# Substitutions in an antibody Fv against mercuric reductase

The target is bacterial mercuric reductase: MKKRILVEGMKCCNCVKHVKADLEELKGVTSVTVDLDSKTAIIEAVRDIQDNDIKRAIIDTRYQVVSIEEV

The starting Fv, with heavy (HC) and light (LC) chains each numbered sequentially, is: VH: EVQLVESGGGLVRPGRSLRLSCTVSGFTSRNYGISWVRQAPGKGLEWISFIQSKLFGLTKEYAASVKGRFTISRDDSKNIAYLQMNSLKTEDTAVYYCTRNLPPSSDSPGPDSLYVWGQGTTVTVSS VL: DIQMTQSPSSLSASVGDRVTITCRTSQDISDNLAWYQQKPGKAPKLLIFDATSLHTGVPSRFSGSGSGTVFTLTISSLQPEDFAAYYCQQSGSNTLTFGQGTRLEIK

Predicted starting complex, target first:
């Protein structure tokens, strides 16, 4: 499973680092890459990860999930 | 949902010690900094201590009013933060809240806005 | 420490009024300012972070403005549930400080 996540609110390297760490705590995730310029996180996992679980991983923070796409 | 629950408050005599605990629940809790804030009866809010997440170096900060007497720590394996309060004074009498800091907005990840609050635990220091 | 001064210290207003509370800081903190609401016997709640950003679930009648050393919290049309204490808080340094608070009371 591989998904692309558009995230608003990331302004700095520490923002990227925090979002990456939050997504890495999702069960089954094997890879997280976060790009500041494109405001995009890409996750790879050994299982399907529900969109709501992704949103909950970083909801109630300074960062907002705008969209989630399968890729 | 993130929840914080403080415990360990009580009545103690001046000069004694007390340890407060803050149990943190919710997804990704160990990636967030924790602060302690107190409020004396009928008074305003006073921030007293902060510990950063391991992700950002476990750095600690203290208000001048408690530096040298209070020690903040965390045990991420138990999802607990602690405030060790030594050499207690009557002016330490307050409700003590643990709080969760917002994630960083800059390359300098110090203490920040406090968006999740526990219900507080009361510490009374009197003879 | 950065000193924080709120004005007014207390305020009486009627439902439907527009209310403004001001926070002044002893040094430039950019936009590193938060606003909190506290009702008696309850923990504070975050209203505004980064001077102007509305925290999730806060009604849109609340707004924040300012940068540097002068900041305001505005309630555009006061509701009965808005009678509370309000605090500003800076995060422009490694220590946090709160303003002394503003009590908003029903007229």
């Amino acid at each position: 499973m591989k998904k692309r996540i558009l995230v608003e609110g990331m302004k700095c390297c520490n923002c990227v680092k925090h979002v990456k760490a939050d997504l890495e705590e999702l069960k089954g995730v094997t890879s997280v890459t976060v790009d500041l310029d494109s405001k995009t996180a890409i996750i790879e996992a050994v299982r399907d990860i529900q969109d709501n679980d992704i949103k909950r991983a970083i909801i109630d923070t300074r960062y907002q999930v705008v969209s989630i796409e399968e890729v | 949902e993130v929840q914080l629950v403080e415990s360990g408050g009580g009545l103690v005599r001046p000069g004694r010690s007390l340890r407060l605990s803050c149990t943190v629940s919710g997804f990704t809790s160990r990636n967030y900094g924790i602060s302690w804030v107190r409020q004396a009866p009928g008074k305003g809010l006073e921030w007293i201590s902060f510990i950063q997440s391991k992700l950002f170096g476990l750095t600690k900060e203290y208000a001048a009013s408690v530096k040298g007497r209070f020690t903040i720590s965390r045990d991420d394996s138990k999802n607990i933060a602690y405030l060790q309060m030594n050499s207690l004074k009557t002016e330490d009498t307050a409700v003590y809240y643990c709080t969760r800091n917002l994630p960083p907005s800059s390359d300098s990840p110090g203490p920040d806005s406090l968006y999740v609050w526990g219900q507080g635990t009361t510490v009374t220091v009197s003879s | 420490d950065i000193q924080m001064t709120q004005s007014p210290s207390s305020l009486s207003a009627s439902v439907g009024d527009r209310v403004t509370i001001t926070c002044r800081t002893s040094q430039d903190i950019s936009d590193n300012l938060a606003w909190y609401q506290q009702k008696p016997g309850k923990a504070p709640k975050l209203l505004i972070f980064d001077a102007t950003s509305l925290h999730t679930g806060v009604p849109s009648r609340f707004s924040g403005s300012g940068s540097g050393t002068v900041f305001t919290l505005t309630i555009s049309s006061l509701q009965p549930e808005d009678f509370a204490a309000y605090y500003c808080q800076q995060s422009g340094s490694n220590t946090l400080t709160f303003g002394q608070g503003t009590r908003l009371e029903i007229k």

All structures and binding outcomes here come from computation, not from experiment.

## HC P104A

What does P to A at HC position 104, in CDR-H3, do?

Prediction: Computed binding goes down. Proline packs against target N14 and H18 and makes a backbone hydrogen bond to Y63, whereas alanine only grazes C15, R62 and Y63. The ring probably both fills this spot and holds the loop in shape. The starting design remains the current lead.

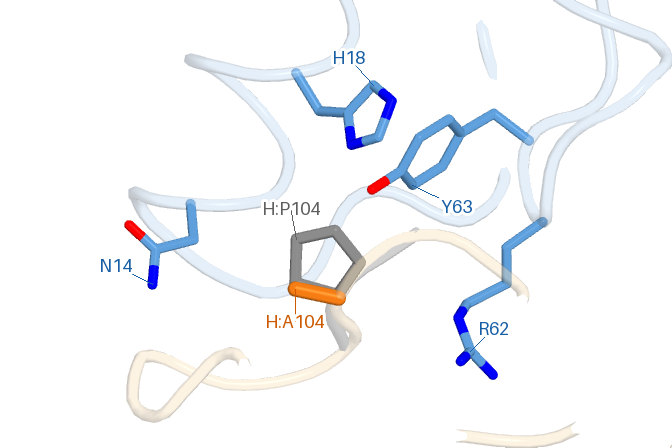
HC P104A near target N14, H18, R62 and Y63, with the old side chain gray, the new one orange and target residues blue. These views use one predicted model apiece and draw its polar contacts as dashes; the description keeps to bonds found in a majority of the models.

## HC L102D and Y115R

What follows from L to D at HC position 102 with Y to R at 115, both in CDR-H3?

Prediction: The variant ranks about level, and neither substitution is kept. HC D102 adds a salt bridge to the existing packing on target R62. HC R115 lies against target D60, T61 and R62, where tyrosine only brushed D60. The cost of stripping water from the new charges may offset these gains.

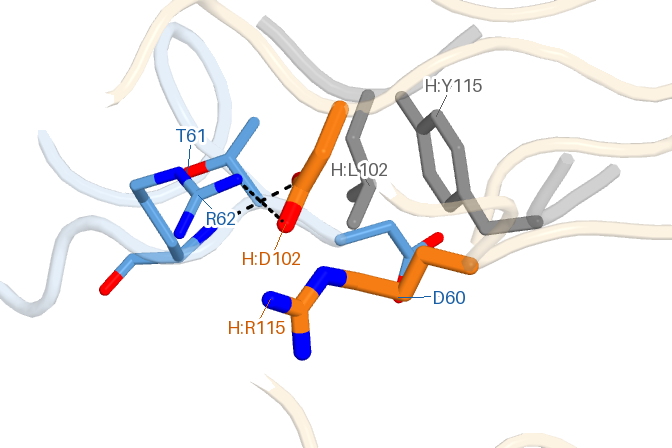
HC L102D and Y115R with target D60, T61 and R62.

## HC P109F and Y115N

How does CDR-H3 take P to F at HC position 109 and Y to N at 115?

Prediction: Computed binding is essentially unchanged, so the current lead stays. HC F109 rests on target N14, which proline hardly reached, and HC N115 hydrogen-bonds to the target D60 backbone. Meanwhile, HC R30 and N31 lose interactions with target E25, so gains and losses may cancel.

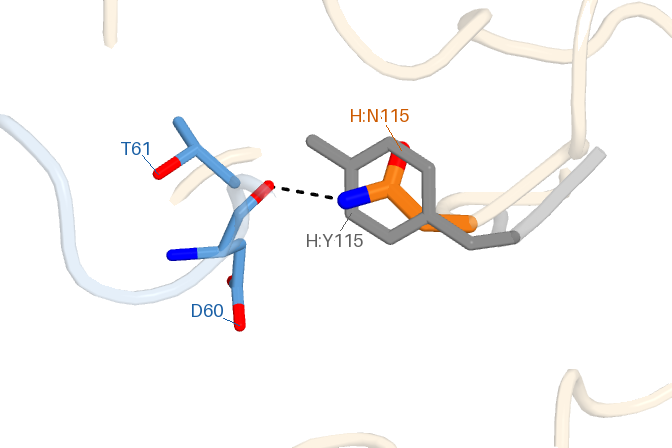
HC Y115N beside target D60 and T61.

## HC F56L and D107G

What about F to L at HC position 56, in CDR-H2, with D to G at 107, in CDR-H3?

Prediction: This variant is predicted to bind more weakly and is dropped. The smaller leucine retains target N14 and K17 but loses H18. Glycine preserves the backbone hydrogen bond to target N14, yet neighbouring HC S106 loses its own, as does HC L55 with target K17. Glycine may loosen the loop, though either substitution could be responsible.

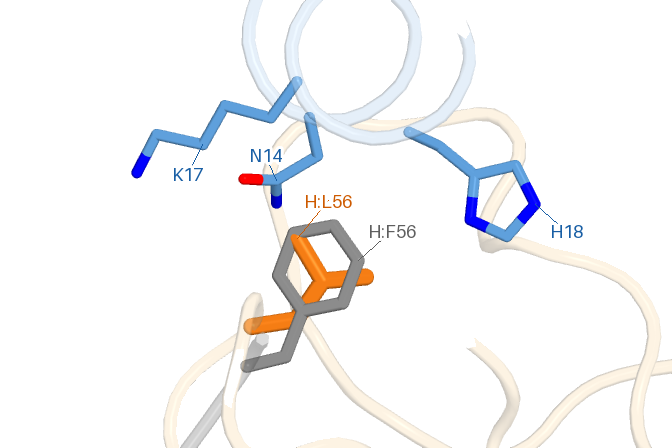
HC F56L with target N14, K17 and H18.

## HC T28P

Does T to P at HC position 28, in CDR-H1, matter?

Prediction: The variant is about as likely to bind, by the model, and is not kept. Threonine sits against target D22 and E25, and proline against D22 and A57. This looks like an even trade between small side chains.

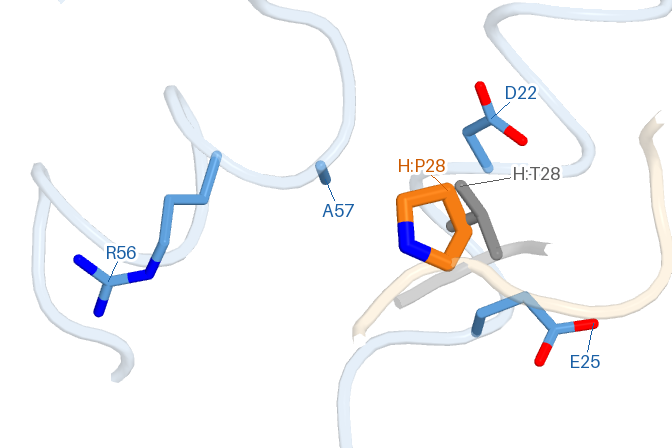
HC T28P near target D22, E25, R56 and A57.

## HC T28P and P104G

What if T to P at HC position 28 comes with P to G at 104?

Prediction: Computed binding falls sharply, and the pair is discarded. HC P28 again meets target D22 and A57, but HC G104 loses proline's packing on target N14 and H18 and its hydrogen bond to Y63. HC N31 and L55 also lose hydrogen bonds. Since T28P alone changes little, the flexible glycine is the likelier cause.

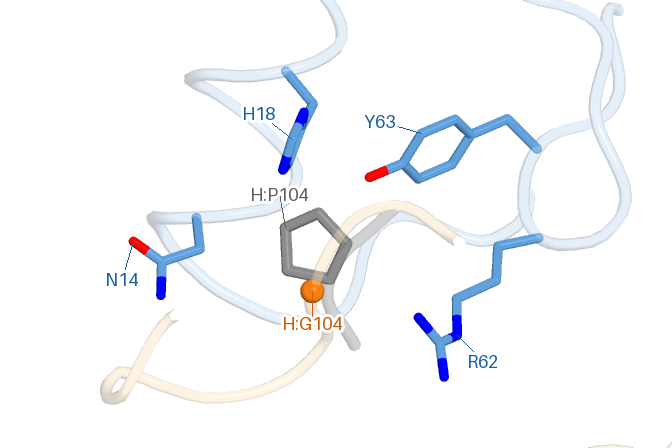
HC P104G with target N14, H18, R62 and Y63.

## HC P103L and D107Y

How does the design fare with P to L at HC position 103 and D to Y at 107?

Prediction: It ranks far lower and is set aside. In the current lead, HC P103 nestles against target H18, R62 and Y63 and hydrogen-bonds to R62 through its backbone, while the HC D107 backbone bonds to target N14. The variant cannot be placed reliably, so its contacts are unknown. Added bulk or lost rigidity could disrupt CDR-H3.

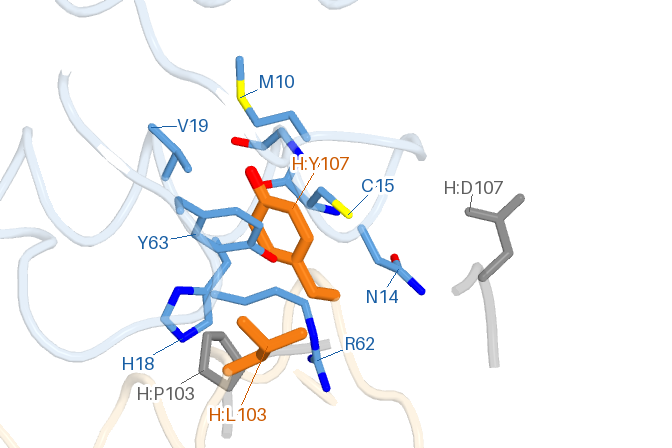
HC P103L and D107Y laid onto the earlier design's pose, near target N14, C15, H18, R62 and Y63.

## HC P109V

What comes of P to V at HC position 109?

Prediction: The variant is predicted to bind more tightly and becomes the current lead. Both side chains only skim target N14, and a few interactions elsewhere disappear, including the HC D107 backbone bond to N14. The contacts do not explain the gain.

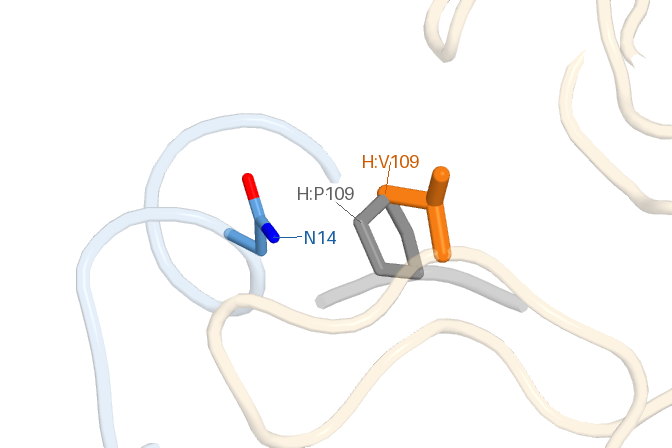
HC P109V beside target N14.

## HC F56L and LC H55R

What happens when F to L at HC position 56 joins H to R at LC position 55, in CDR-L2?

Prediction: Computed binding goes up, and both substitutions join V109 in the current lead. Leucine contacts only target N14, giving up K17 and H18, and neither residue at LC 55 touches the target consistently. New hydrogen bonds link HC Y32 to target H18 and HC R100 to the target D60 backbone, while others vanish. The benefit may be indirect and cannot be assigned to either substitution.

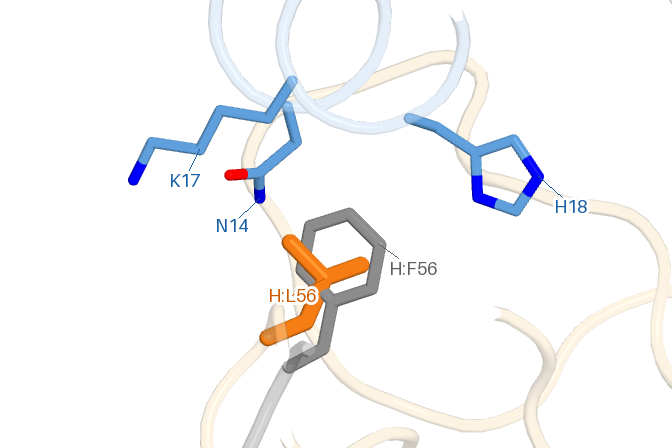
HC F56L shown with target N14, K17 and H18.

## HC S113T

Does S to T at HC position 113, in CDR-H3, make a difference?

Prediction: The ranking hardly moves, and serine stays. Serine has no lasting contact with the target, and threonine merely brushes target R62. The extra methyl group seems too peripheral to matter.

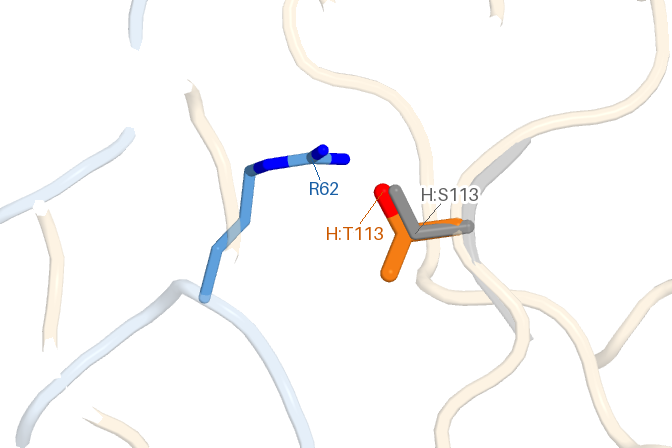
HC S113T near target R62.

## HC L56F and Y115D

What results from L to F at HC position 56 together with Y to D at 115?

Prediction: The variant is less likely to bind, by the model, and is not adopted. Phenylalanine regains target K17 and H18, while HC 115 shifts from target D60 to T61. HC Y32 trades its hydrogen bonds to target H18 and D22 for one to D60. An aspartate near the acidic D60 may be unfavorable, but its effect is not isolated.

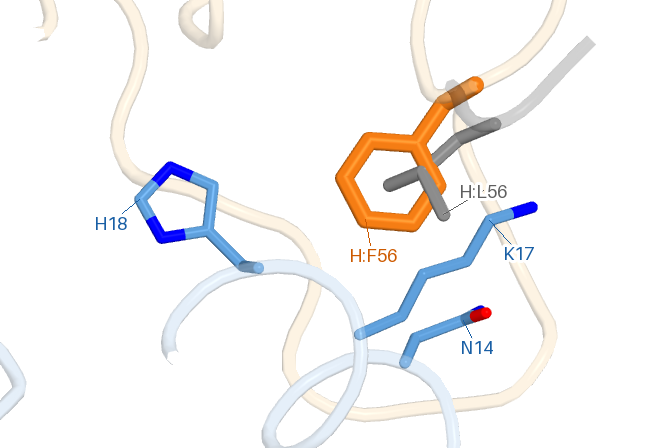
HC L56F with target N14, K17 and H18.

## HC R100N

What is the effect of R to N at HC position 100, in CDR-H3?

Prediction: This variant is predicted to bind better and takes over as the current lead. Arginine's hydrogen bond to the target D60 backbone goes, and asparagine makes no persistent target contact. However, HC S106 and S108 gain backbone hydrogen bonds to target N14, and HC Y32 leaves target D22 to pack on I59. Removing the long, charged side chain may let the loops settle more favorably.

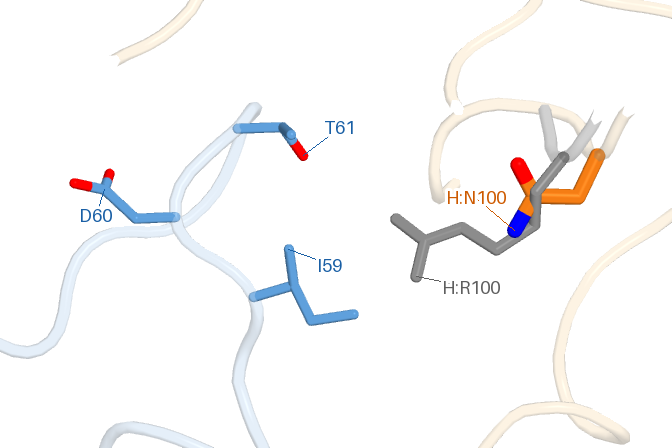
HC R100N near target I59, D60 and T61.

## HC T28K

How does T to K at HC position 28 fare?

Prediction: It ranks lower, so threonine stays. Lysine gives up target E25 but forms a salt bridge with D22 and hydrogen bonds to the A57 and I59 backbones. Elsewhere, HC Y32 loses target I59, HC P104 loses target H18, and HC S106 loses its bond to target N14. The long side chain may gain its contacts at the expense of the overall fit.

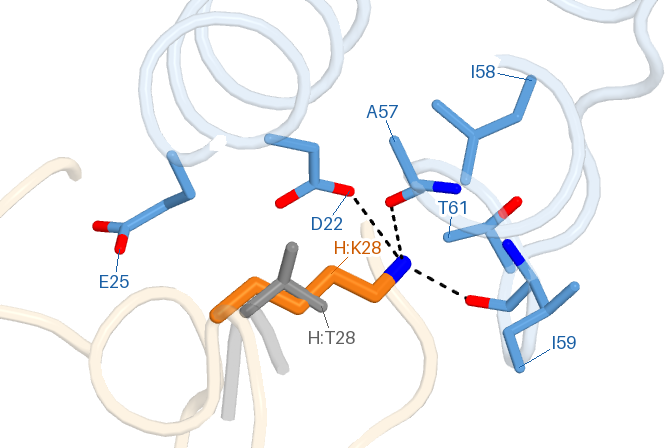
HC T28K with target D22, E25, A57 and I59.

## HC Y32R and D107N

What do Y to R at HC position 32, in CDR-H1, and D to N at 107 do together?

Prediction: The variant is predicted to bind much more weakly and is dropped. Arginine swaps tyrosine's packing on target H18 and I59 for a salt bridge with D22. Asparagine retains aspartate's hydrogen bonds to target C13 and N14 but no longer packs on C13. HC Y115 also comes away from target I59 and T61. Losing the aromatic ring is a plausible cause, though losing the charge at 107 could contribute.

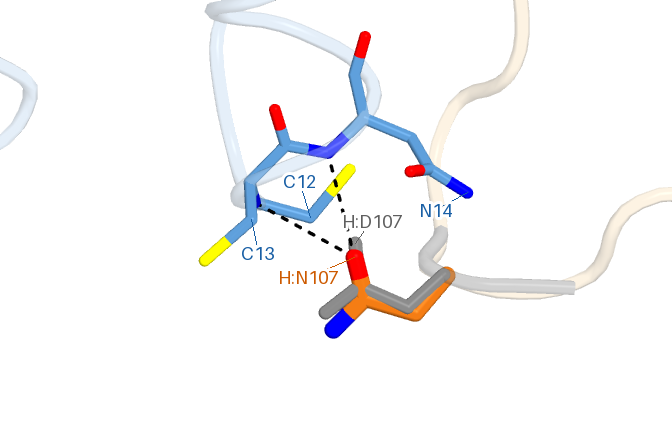
HC D107N beside target C12, C13 and N14.

## HC P104A and V109F

What happens with P to A at HC position 104 and V to F at 109?

Prediction: Computed binding drops steeply, and the current lead stands. No trustworthy pose emerges. The variant removes the proline that meets target N14, H18 and Y63, and enlarges a residue that only skirts N14. Alanine at 104 is already unfavorable alone, while phenylalanine at 109 is tolerated in an earlier pair, so the missing proline probably contributes.

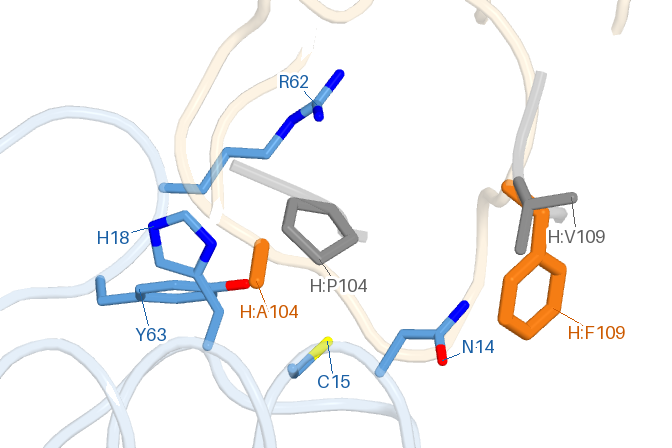
HC P104A and V109F laid onto the earlier design's pose, near target N14, C15, H18, R62 and Y63.

## The final design

The best design carries HC F56L, R100N and P109V with LC H55R. It ranks far higher than the start and has a confidently modelled interface.

Its sequence is: VH: EVQLVESGGGLVRPGRSLRLSCTVSGFTSRNYGISWVRQAPGKGLEWISFIQSKLLGLTKEYAASVKGRFTISRDDSKNIAYLQMNSLKTEDTAVYYCTNNLPPSSDSVGPDSLYVWGQGTTVTVSS VL: DIQMTQSPSSLSASVGDRVTITCRTSQDISDNLAWYQQKPGKAPKLLIFDATSLRTGVPSRFSGSGSGTVFTLTISSLQPEDFAAYYCQQSGSNTLTFGQGTRLEIK

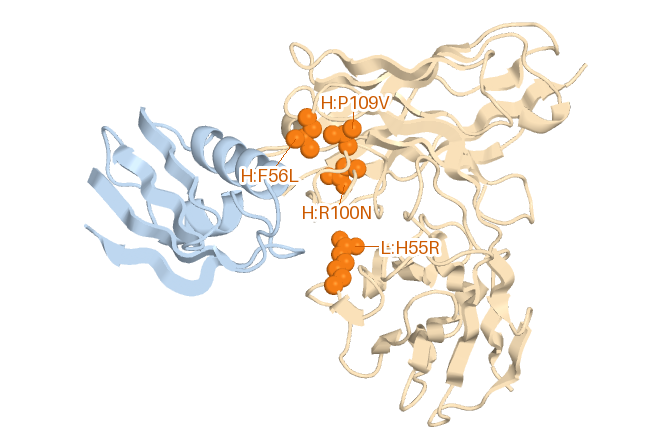
The whole final complex, with the target pale blue, the binder pale orange and side chains that differ from the start as orange spheres.

## What this target wants from a binder

The predictions favor a CDR-H3 with prolines at HC 103 and 104, fitted against target N14, H18, R62 and Y63. The evidence is strongest for P104, as P103 is changed only in a pair. The backbone of HC 106 to 108 hydrogen-bonds to target N14, and every variant replacing HC D107 ranks lower, though always with a second substitution.

Around this core, the favored design places aromatic HC Y32 on target H18 and I59, HC Y115 on target I59 and T61, and HC F27 on target E25, L26 and A57. Hydrophobic HC L55 and L56 cover target K17. HC L102 and LC F49 flank target R62, which forms salt bridges with acidic HC D112 and LC D50, while LC T56 hydrogen-bonds to target D60. These last contacts are modelled but mostly untested.

The predictions also favor a small residue at HC 28, asparagine over arginine at HC 100 and valine over proline at HC 109, although the latter two have little or no target contact. They argue against shrinking HC P104 and against adding charges simply to make salt bridges: no variant with a new one at HC 28, 32 or 102 improves computed binding.